The target was a DUF5615 domain-containing protein from Leptonema illini, or possibly one domain of it, with this sequence: MKLLLDSCIGRSAVHYLRSKGLEVVWAVEWGRDPGDKEMLRYAFENDAVLVTLDKDFGELAIVYGVLHAGIIRLTGIKSSEQGPFCKRILEKHPVDLKNRAIITASPDRIRIRLPED

Its binding site spanned helices, strands and a loop. The binder was an antibody Fv, whose heavy and light chains started as: VH: DVQLQESGPSLVKPSQTLSLTCSVTGDSISDGYWSWIRKFPGNRLEYMGYVYEGGNTRYNPSLKSRISITRDTSKNQYYLDLNSVTTEDTATYYCANRGDKYWGQGTLVTVSA VL: DIVLTQSPATLSVTPGNSVSLSCRASQSVISILHWYQQKSHESPRLLIKAASQRPDGIPSRFSGSGSGTDFTLSINSVETEDFGMYFCQQRETVPITFGGGTKLEIK

Predicted starting complex, target first:
């Protein structure tokens, strides 16, 4: 499974996920911010699940119909726990993500929205 | 099943505030995108705006000075307030969600002296 | 605002025949163009998403095509239940806008 991590996701999460054998593209390493629509376009074209803290990606997908390959939004999760938390979501919900779900996750709750729900 | 139902007065006088309620069942409004759309006589549709997570809103710029969309998550309801109405605001008002896949049945509001 | 021009305004068809409905945008909406059906006394219903994607539950006789500024809704072998209003909607640019509609009526 290939991941695109938004610039708001910390370096410790990138190192953790790569150490677990996941293919991780981190937007910080691009050297510039291409903007939210371009991030989603890249994710769609490369079959990469987008990992973010930002609610604006969900708005673009649901309201404006921007294509994507699945979105994980982490809320209320410390930077040191973002990597492990993301990995647990990938393990528990791989079919939902392959079906281009939008998953919003906090320590207390996970909400899953499917594109044709 | 998600269901939306509009309610409110069917007649409003010019210069008053048009106030409508959308009652939602089958899903929580604390997540998602909850919109108002109206259809004028003559079949012209206008997207008015929506409310989403945190009470954040997006409004049609043509209505920005007059429109307010709010919600009450404990009642699972969201609301339209349109200030300073004129007869040109006579329309059927719909609530809708999820990029407008689920729609209420619509409620006709007539603005007349 | 992006203006969506639908043509024809009214289309009369005998059931069993096929039709095409046109939607033209005043500037590119890429593929962020949706089609809605509204039958008499009903709420609008999403038929086609993102120019060409048919949601679950929509009959296969409905199809969409186009990109940029020119879009088409096709109905193969029109059925009596298909008559009503058809609207296109763009979501590329704020504000979200609709076309003026095409009325599909039985001949």
């Amino acid at each position: 499974m290939k991941l695109l991590l938004d610039s708001c996701i910390g370096r410790s999460a990138v190192h953790y996920l790569r150490s677990k054998g996941l293919e991780v593209v981190w937007a910080v390493e691009w050297g510039r911010d291409p903007g939210d629509k371009e991030m989603l376009r890249y994710a769609f074209e490369n079959d990469a699940v987008l990992v973010t803290l930002d609610k604006d990606f969900g708005e673009l997908a649901i309201v404006y119909g921007v294509l994507h390959a699945g979105i994980i939004r982490l809320t209320g999760i410390k930077s040191s726990e973002q990597g492990p938390f993301c990995k647990r979501i990938l393990e528990k919900h791989p079919v939902d993500l392959k079906n281009r779900a939008i998953i919003t996750a906090s320590p207390d709750r996970i909400r899953i929205r499917l594109p044709e729900d | 099943d998600v269901q939306l139902q509009e309610s409110g007065p069917s007649l409003v006088k010019p210069s008053q505030t048009l106030s409508l309620t959308c009652s939602v069942t089958g899903d929580s409004i604390s997540d998602g995108y909850w919109s108002w759309i109206r259809k004028f006589p003559g079949n012209r549709l206008e997207y008015m705006g929506y409310v989403y997570e945190g009470g954040n809103t997006r409004y049609n710029p043509s209505l920005k000075s007059r429109i307010s969309i709010t919600r009450d998550t404990s009642k699972n309801q969201y609301y339209l307030d349109l200030n300073s109405v004129t007869t040109e605001d006579t329309a059927t008002y719909y609530c809708a969600n999820r990029g407008d896949k689920y729609w209420g049945q619509g409620t006709l509001v007539t603005v007349s002296a | 605002d992006i203006v969506l021009t639908q043509s024809p305004a009214t289309l009369s068809v005998t059931p069993g025949n096929s039709v095409s409905l046109s939607c033209r945008a005043s500037q590119s909406v890429i593929s962020i163009l949706h089609w809605y059906q509204q039958k008499s006394h009903e709420s609008p219903r999403l038929l086609i998403k993102a120019a060409s994607q048919r949601p679950d539950g929509i009959p296969s006789r409905f199809s969409g095509s186009g990109s940029g500024t020119d879009f088409t809704l096709s109905i193969n072998s029109v059925e009596t239940e298909d008559f009503g209003m058809y609207f296109c909607q763009q979501r590329e640019t704020v504000p979200i806008t609709f076309g003026g509609g095409t009325k599909l009526e039985i001949k």

With residues numbered sequentially along each chain, not by an antibody scheme, the target's helices supplied Lys37, Lys55, Asp56, Gly58, Glu59, Ile62, Val63 and Tyr64. Its strands added Arg73, Arg109, Arg111 and Arg113, and the loop added Glu116 and Asp117. All structures and binding changes here were computed, not measured in the lab.

Each variant was built on the template, meaning the best design so far, and compared with it. The starting design could not be placed reliably on the target, so its contacts were unknown.

The first variant changed light-chain aspartate 56 to arginine in CDR-L2 and arginine 91 to methionine in CDR-L3. Introduced together, the mutations compromised predicted affinity. No dependable pose emerged, and neither could be blamed alone.

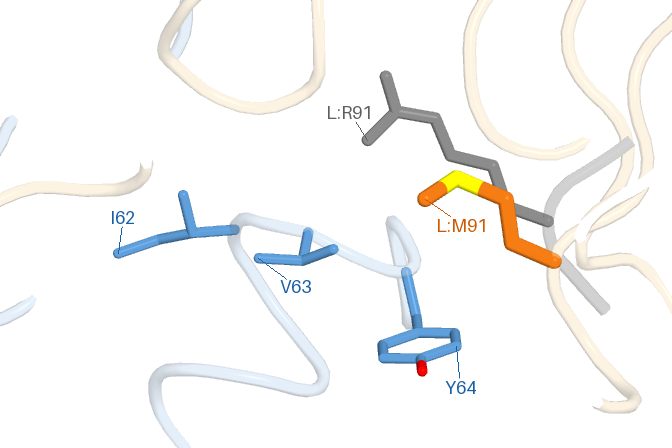
Light-chain arginine 91 to methionine, with the old side chain gray, the new one orange, and target Ile62, Val63 and Tyr64 blue. Dashes in these pictures mark polar contacts in a single prediction; only those that persist from model to model count as bonds in the text.

In the light-chain framework, lysine 49 to leucine traded a positive charge for a hydrophobic branch. The change hurt predicted binding. The binder's placement stayed uncertain, so no contact explained the loss.

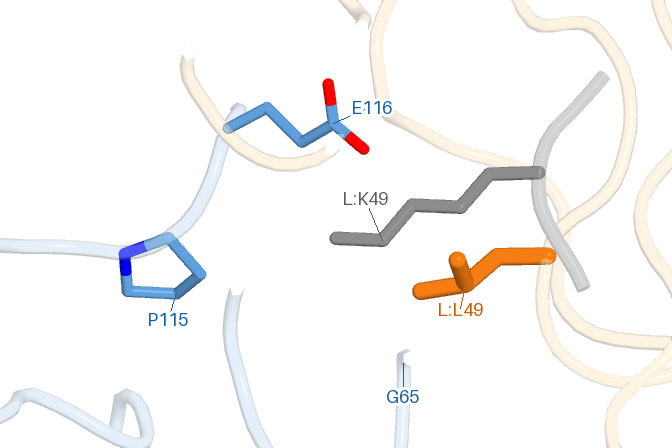
Light-chain lysine 49 to leucine, with target Gly65, Pro115 and Glu116.

Light-chain isoleucine 32 to phenylalanine put an aromatic ring in CDR-L1. It seemed to leave modelled affinity about where it was. The ring rested against target Gly65 and Val66, apparently to little benefit, and the template was unchanged.

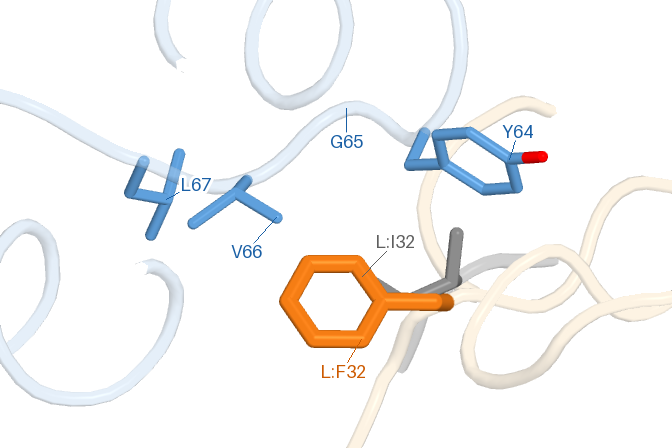
Light-chain isoleucine 32 to phenylalanine, with target Tyr64, Gly65, Val66 and Leu67.

Heavy-chain glutamate 53 to tyrosine replaced an acid in CDR-H2 with a neutral ring. Following this mutation, the binder was expected to hold the target less tightly. The lost charge may have mattered, though there was no settled pose to check.

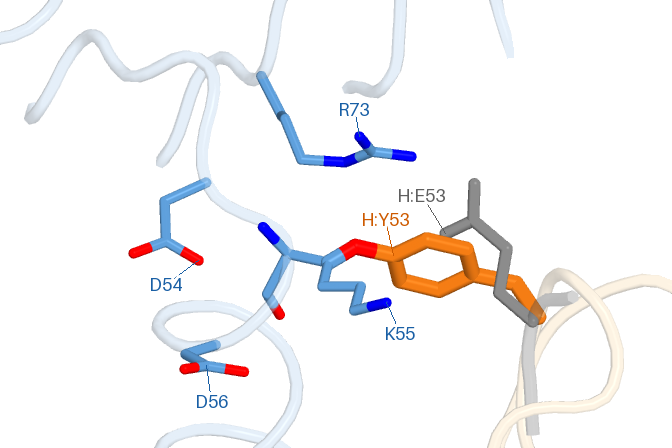
Heavy-chain glutamate 53 to tyrosine, with target Asp54, Lys55, Asp56 and Arg73.

The next variant paired heavy-chain tyrosine 33 to aspartate, in CDR-H1, with light-chain proline 55 to leucine, in CDR-L2. Together they gave a lower computed affinity. Losing either the aromatic surface or the proline's rigidity could have been responsible, but the pose remained unresolved.

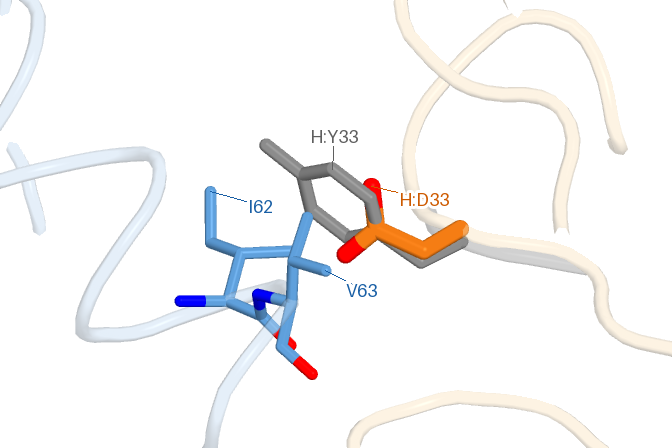
Heavy-chain tyrosine 33 to aspartate, with target Ile62 and Val63 and the old binder overlaid on the new pose.

Heavy-chain glutamate 53 to aspartate kept the CDR-H2 charge on a side chain one carbon shorter. The change was predicted to hurt binding. That suggested reach mattered here, although no trustworthy contacts were available.

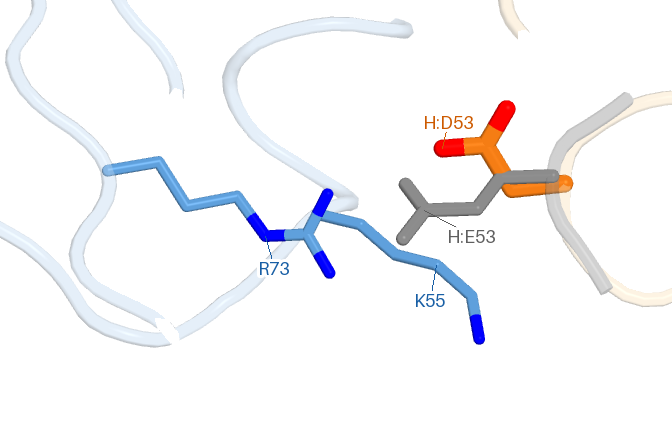
Heavy-chain glutamate 53 to aspartate, with target Lys55 and Arg73.

Next door, heavy-chain tyrosine 52 to phenylalanine removed just a hydroxyl. This appeared to leave predicted affinity higher, and the variant became the template. The binder now had a well-defined pose, with Phe52 against target Lys55. A plain ring may have suited the hydrocarbon stem of that lysine better than one with a polar tip to accommodate.

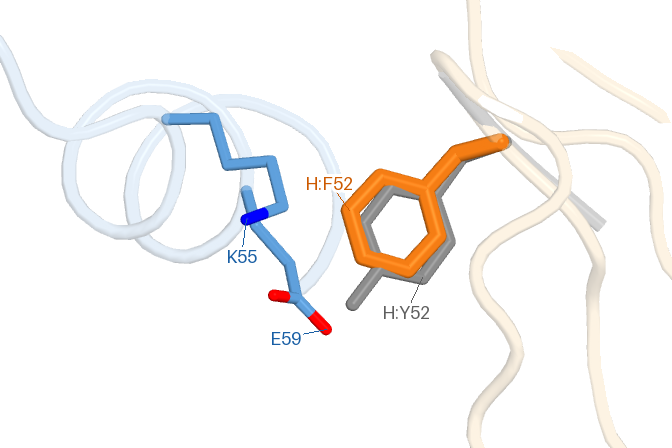
Heavy-chain tyrosine 52 to phenylalanine, with target Lys55 and Glu59.

Heavy-chain phenylalanine 52 to leucine then swapped the ring lying on target Lys55 for a smaller, branched group. Afterward, the binder was predicted to bind far less tightly. Its pose became uncertain again. Hydrophobicity alone was evidently not enough, and the position probably needed a broad, flat face.

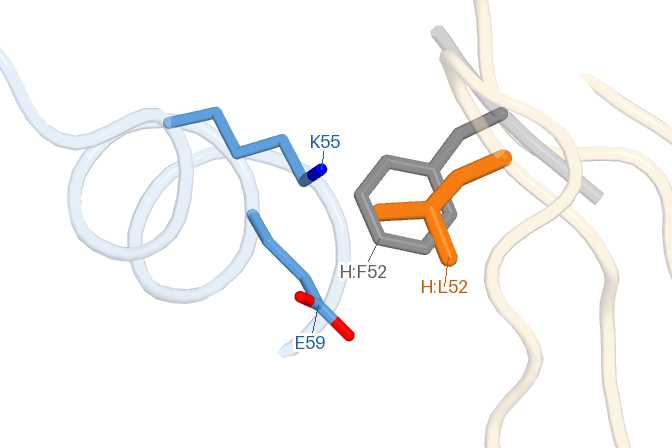
Heavy-chain phenylalanine 52 to leucine, with target Lys55 and Glu59.

Two heavy-chain mutations came together: glycine 32 to alanine in CDR-H1 and tyrosine 50 to tryptophan in CDR-H2. Gly32 had only grazed target Arg113, while Tyr50 had hydrogen-bonded to target Glu59 and Tyr64 and leaned on Glu59 and Val63. Introduced into the template, the pair severely compromised modelled affinity. No reliable pose remained. Tryptophan's bulk and missing hydroxyl were plausible causes, but the alanine could not be excluded.

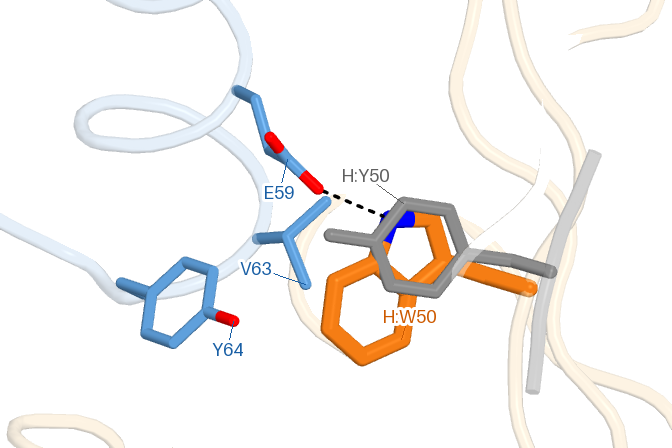
Heavy-chain tyrosine 50 to tryptophan, with target Glu59, Val63 and Tyr64.

Heavy-chain tyrosine 33 to arginine altered a CDR-H1 residue that had hydrogen-bonded to the backbone of target Glu59 and lain across Glu59, Ile62 and Val63. The change hurt predicted binding badly, and the binder lost its clear placement. A flexible, charged chain was probably a poor cover for this largely hydrophobic patch, consistent with the earlier variant carrying aspartate here.

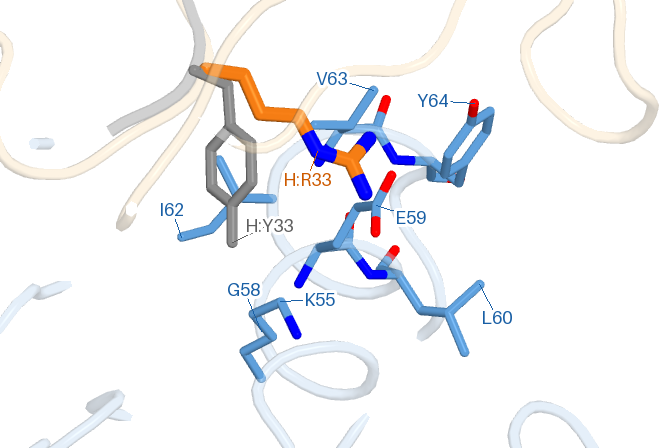
Heavy-chain tyrosine 33 to arginine, overlaid on the earlier design's pose, with target residues including Glu59, Ile62 and Val63.

In CDR-H3, heavy-chain glycine 99 to phenylalanine added a ring where the glycine had just brushed target Ile62. It seemed to leave computed affinity far lower. No firm pose showed why, but the ring may have lacked room, or the loop may have needed glycine's flexibility.

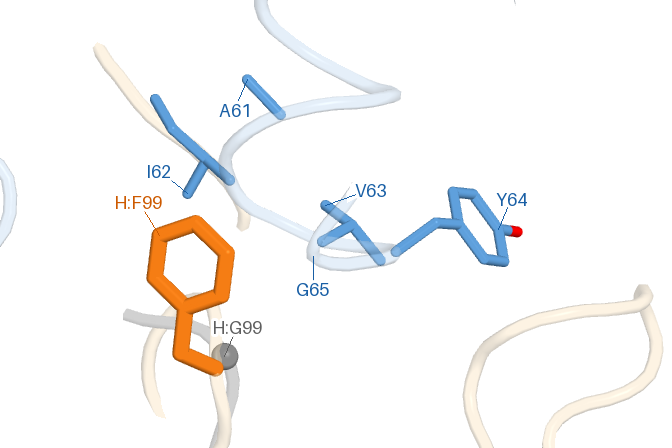
Heavy-chain glycine 99 to phenylalanine, overlaid on the earlier design's pose, with target Ala61 through Gly65.

Light-chain isoleucine 96 to valine trimmed one carbon from a CDR-L3 side chain that had nestled against target Tyr64. Following the mutation, the binder was expected to bind much more weakly. It could no longer be positioned with confidence. So large a response to so small a change suggested that a snug fit against Tyr64 mattered.

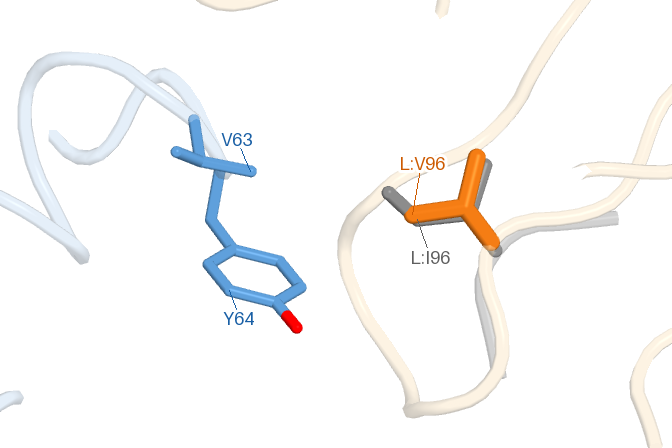
Light-chain isoleucine 96 to valine, with target Val63 and Tyr64.

Another variant combined heavy-chain glycine 32 to glutamate with light-chain isoleucine 32 to asparagine, each in its chain's first CDR. The glycine had made glancing contact with target Arg113, and the isoleucine with target Tyr64 and Gly65. Together the mutations gave an improved predicted affinity, and both entered the template.

Heavy-chain Glu32 formed a salt bridge with target Arg113, and light-chain Asn32 hydrogen-bonded to the backbone of target Tyr64. Elsewhere, heavy-chain Tyr50 gained packing against target Tyr64, and heavy-chain Lys101 a salt bridge with target Glu116. Turning marginal contacts into matched polar ones probably helped, though neither mutation could be credited alone.

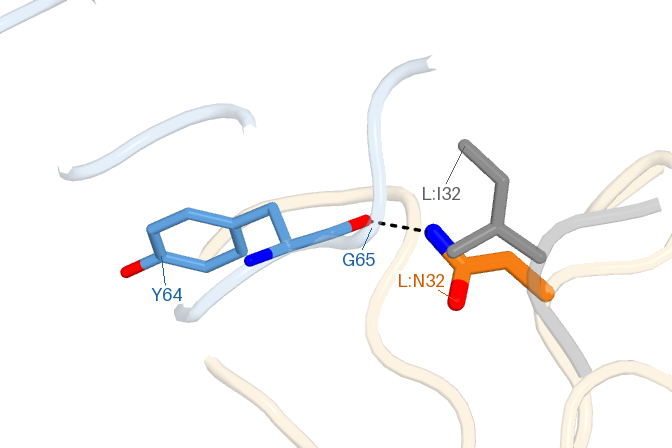
Light-chain isoleucine 32 to asparagine, with target Tyr64 and Gly65.

Heavy-chain glutamate 53 to aspartate came up again on this template, where the glutamate made a salt bridge with target Arg73. The change hurt modelled binding. Aspartate kept the bridge, so the contacts did not explain the drop, though the shorter arm may have reached Arg73 less comfortably.

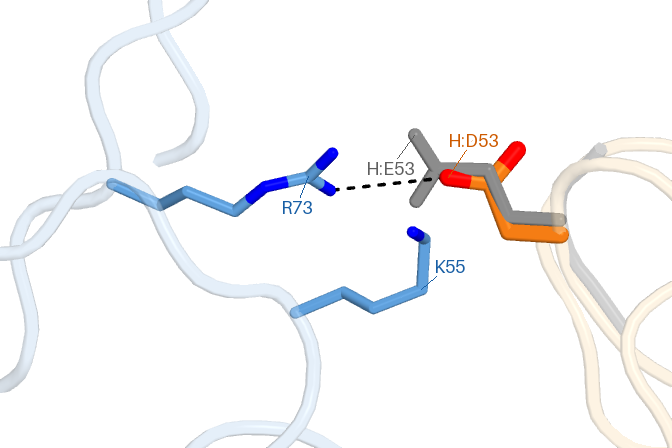
Heavy-chain glutamate 53 to aspartate, with target Lys55 and Arg73.

Also in CDR-H2, heavy-chain asparagine 56 to serine shrank a residue that had rested on target Lys55. This appeared to leave predicted affinity far higher, and the variant became the template. Ser56 hydrogen-bonded to Lys55, while heavy-chain Glu53 gained both packing and a backbone hydrogen bond with the same lysine. The smaller side chain probably let the loop settle more closely around it.

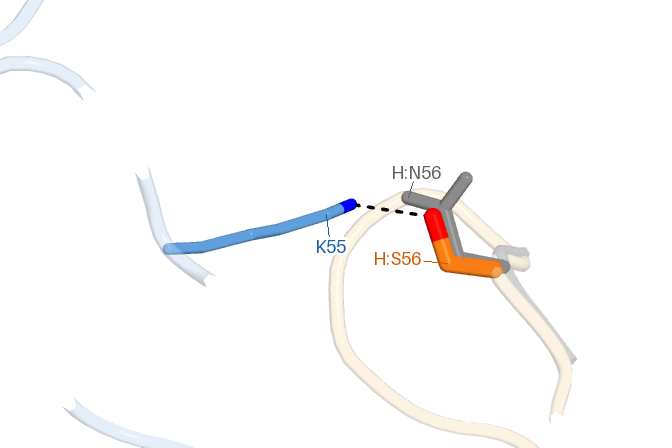
Heavy-chain asparagine 56 to serine, with target Lys55.

Heavy-chain glutamate 53 to asparagine put a shorter, neutral amide in place of the acid that now touched both target Lys55 and Arg73. Following this mutation, the binder was predicted to bind far less tightly. The backbone hydrogen bond to Lys55 survived, but the packing against it and the Arg73 salt bridge were gone. Taken with the tyrosine and aspartate variants, this suggested that both charge and length counted.

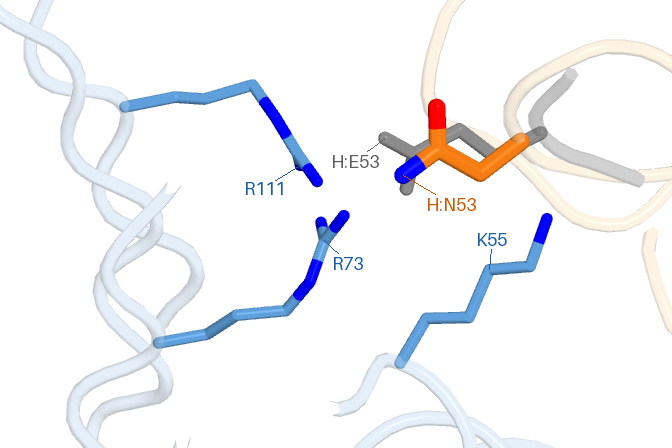
Heavy-chain glutamate 53 to asparagine, with target Lys55, Arg73 and Arg111.

The best design overall carried heavy-chain glycine 32 to glutamate, tyrosine 52 to phenylalanine and asparagine 56 to serine, plus light-chain isoleucine 32 to asparagine. It had a confidently modelled interface and was predicted to bind far better than the start. Its sequence was: VH: DVQLQESGPSLVKPSQTLSLTCSVTGDSISDEYWSWIRKFPGNRLEYMGYVFEGGSTRYNPSLKSRISITRDTSKNQYYLDLNSVTTEDTATYYCANRGDKYWGQGTLVTVSA VL: DIVLTQSPATLSVTPGNSVSLSCRASQSVISNLHWYQQKSHESPRLLIKAASQRPDGIPSRFSGSGSGTDFTLSINSVETEDFGMYFCQQRETVPITFGGGTKLEIK

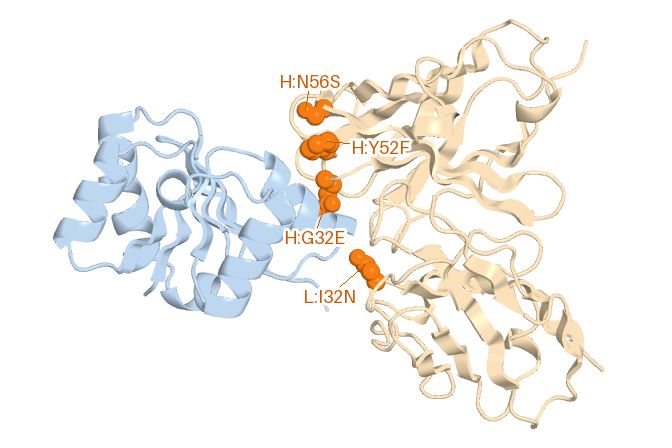
The whole final complex, with the target pale blue, the binder pale orange and the side chains that differ from the start as orange spheres.

Against this target, the predictions favored aromatic and hydrophobic cover for the helical patch of Ile62, Val63 and Tyr64. Heavy-chain Tyr33 and Tyr50 and light-chain Val94 and Ile96 supplied it, while light-chain Asn32 and Arg91 hydrogen-bonded to the patch's backbone. Around target Lys55, they favored a plain aromatic ring at heavy-chain position 52, a full-length glutamate at 53 that also reached target Arg73, and a small hydrogen-bonding serine at 56.

Complementary charges surrounded this core, although their separate contributions were not tested. Heavy-chain Asp31 and Glu32 met target Arg111 and Arg113, heavy-chain Arg58 met target Asp56 and Glu59, heavy-chain Arg98 met target Glu116, and light-chain Glu92 met target Lys37. The predictions argued against a charge at heavy-chain 33, leucine at heavy-chain 52, a shorter or neutral residue at heavy-chain 53, bulk at heavy-chain 99, leucine at light-chain 49, and even a slight trim of light-chain Ile96.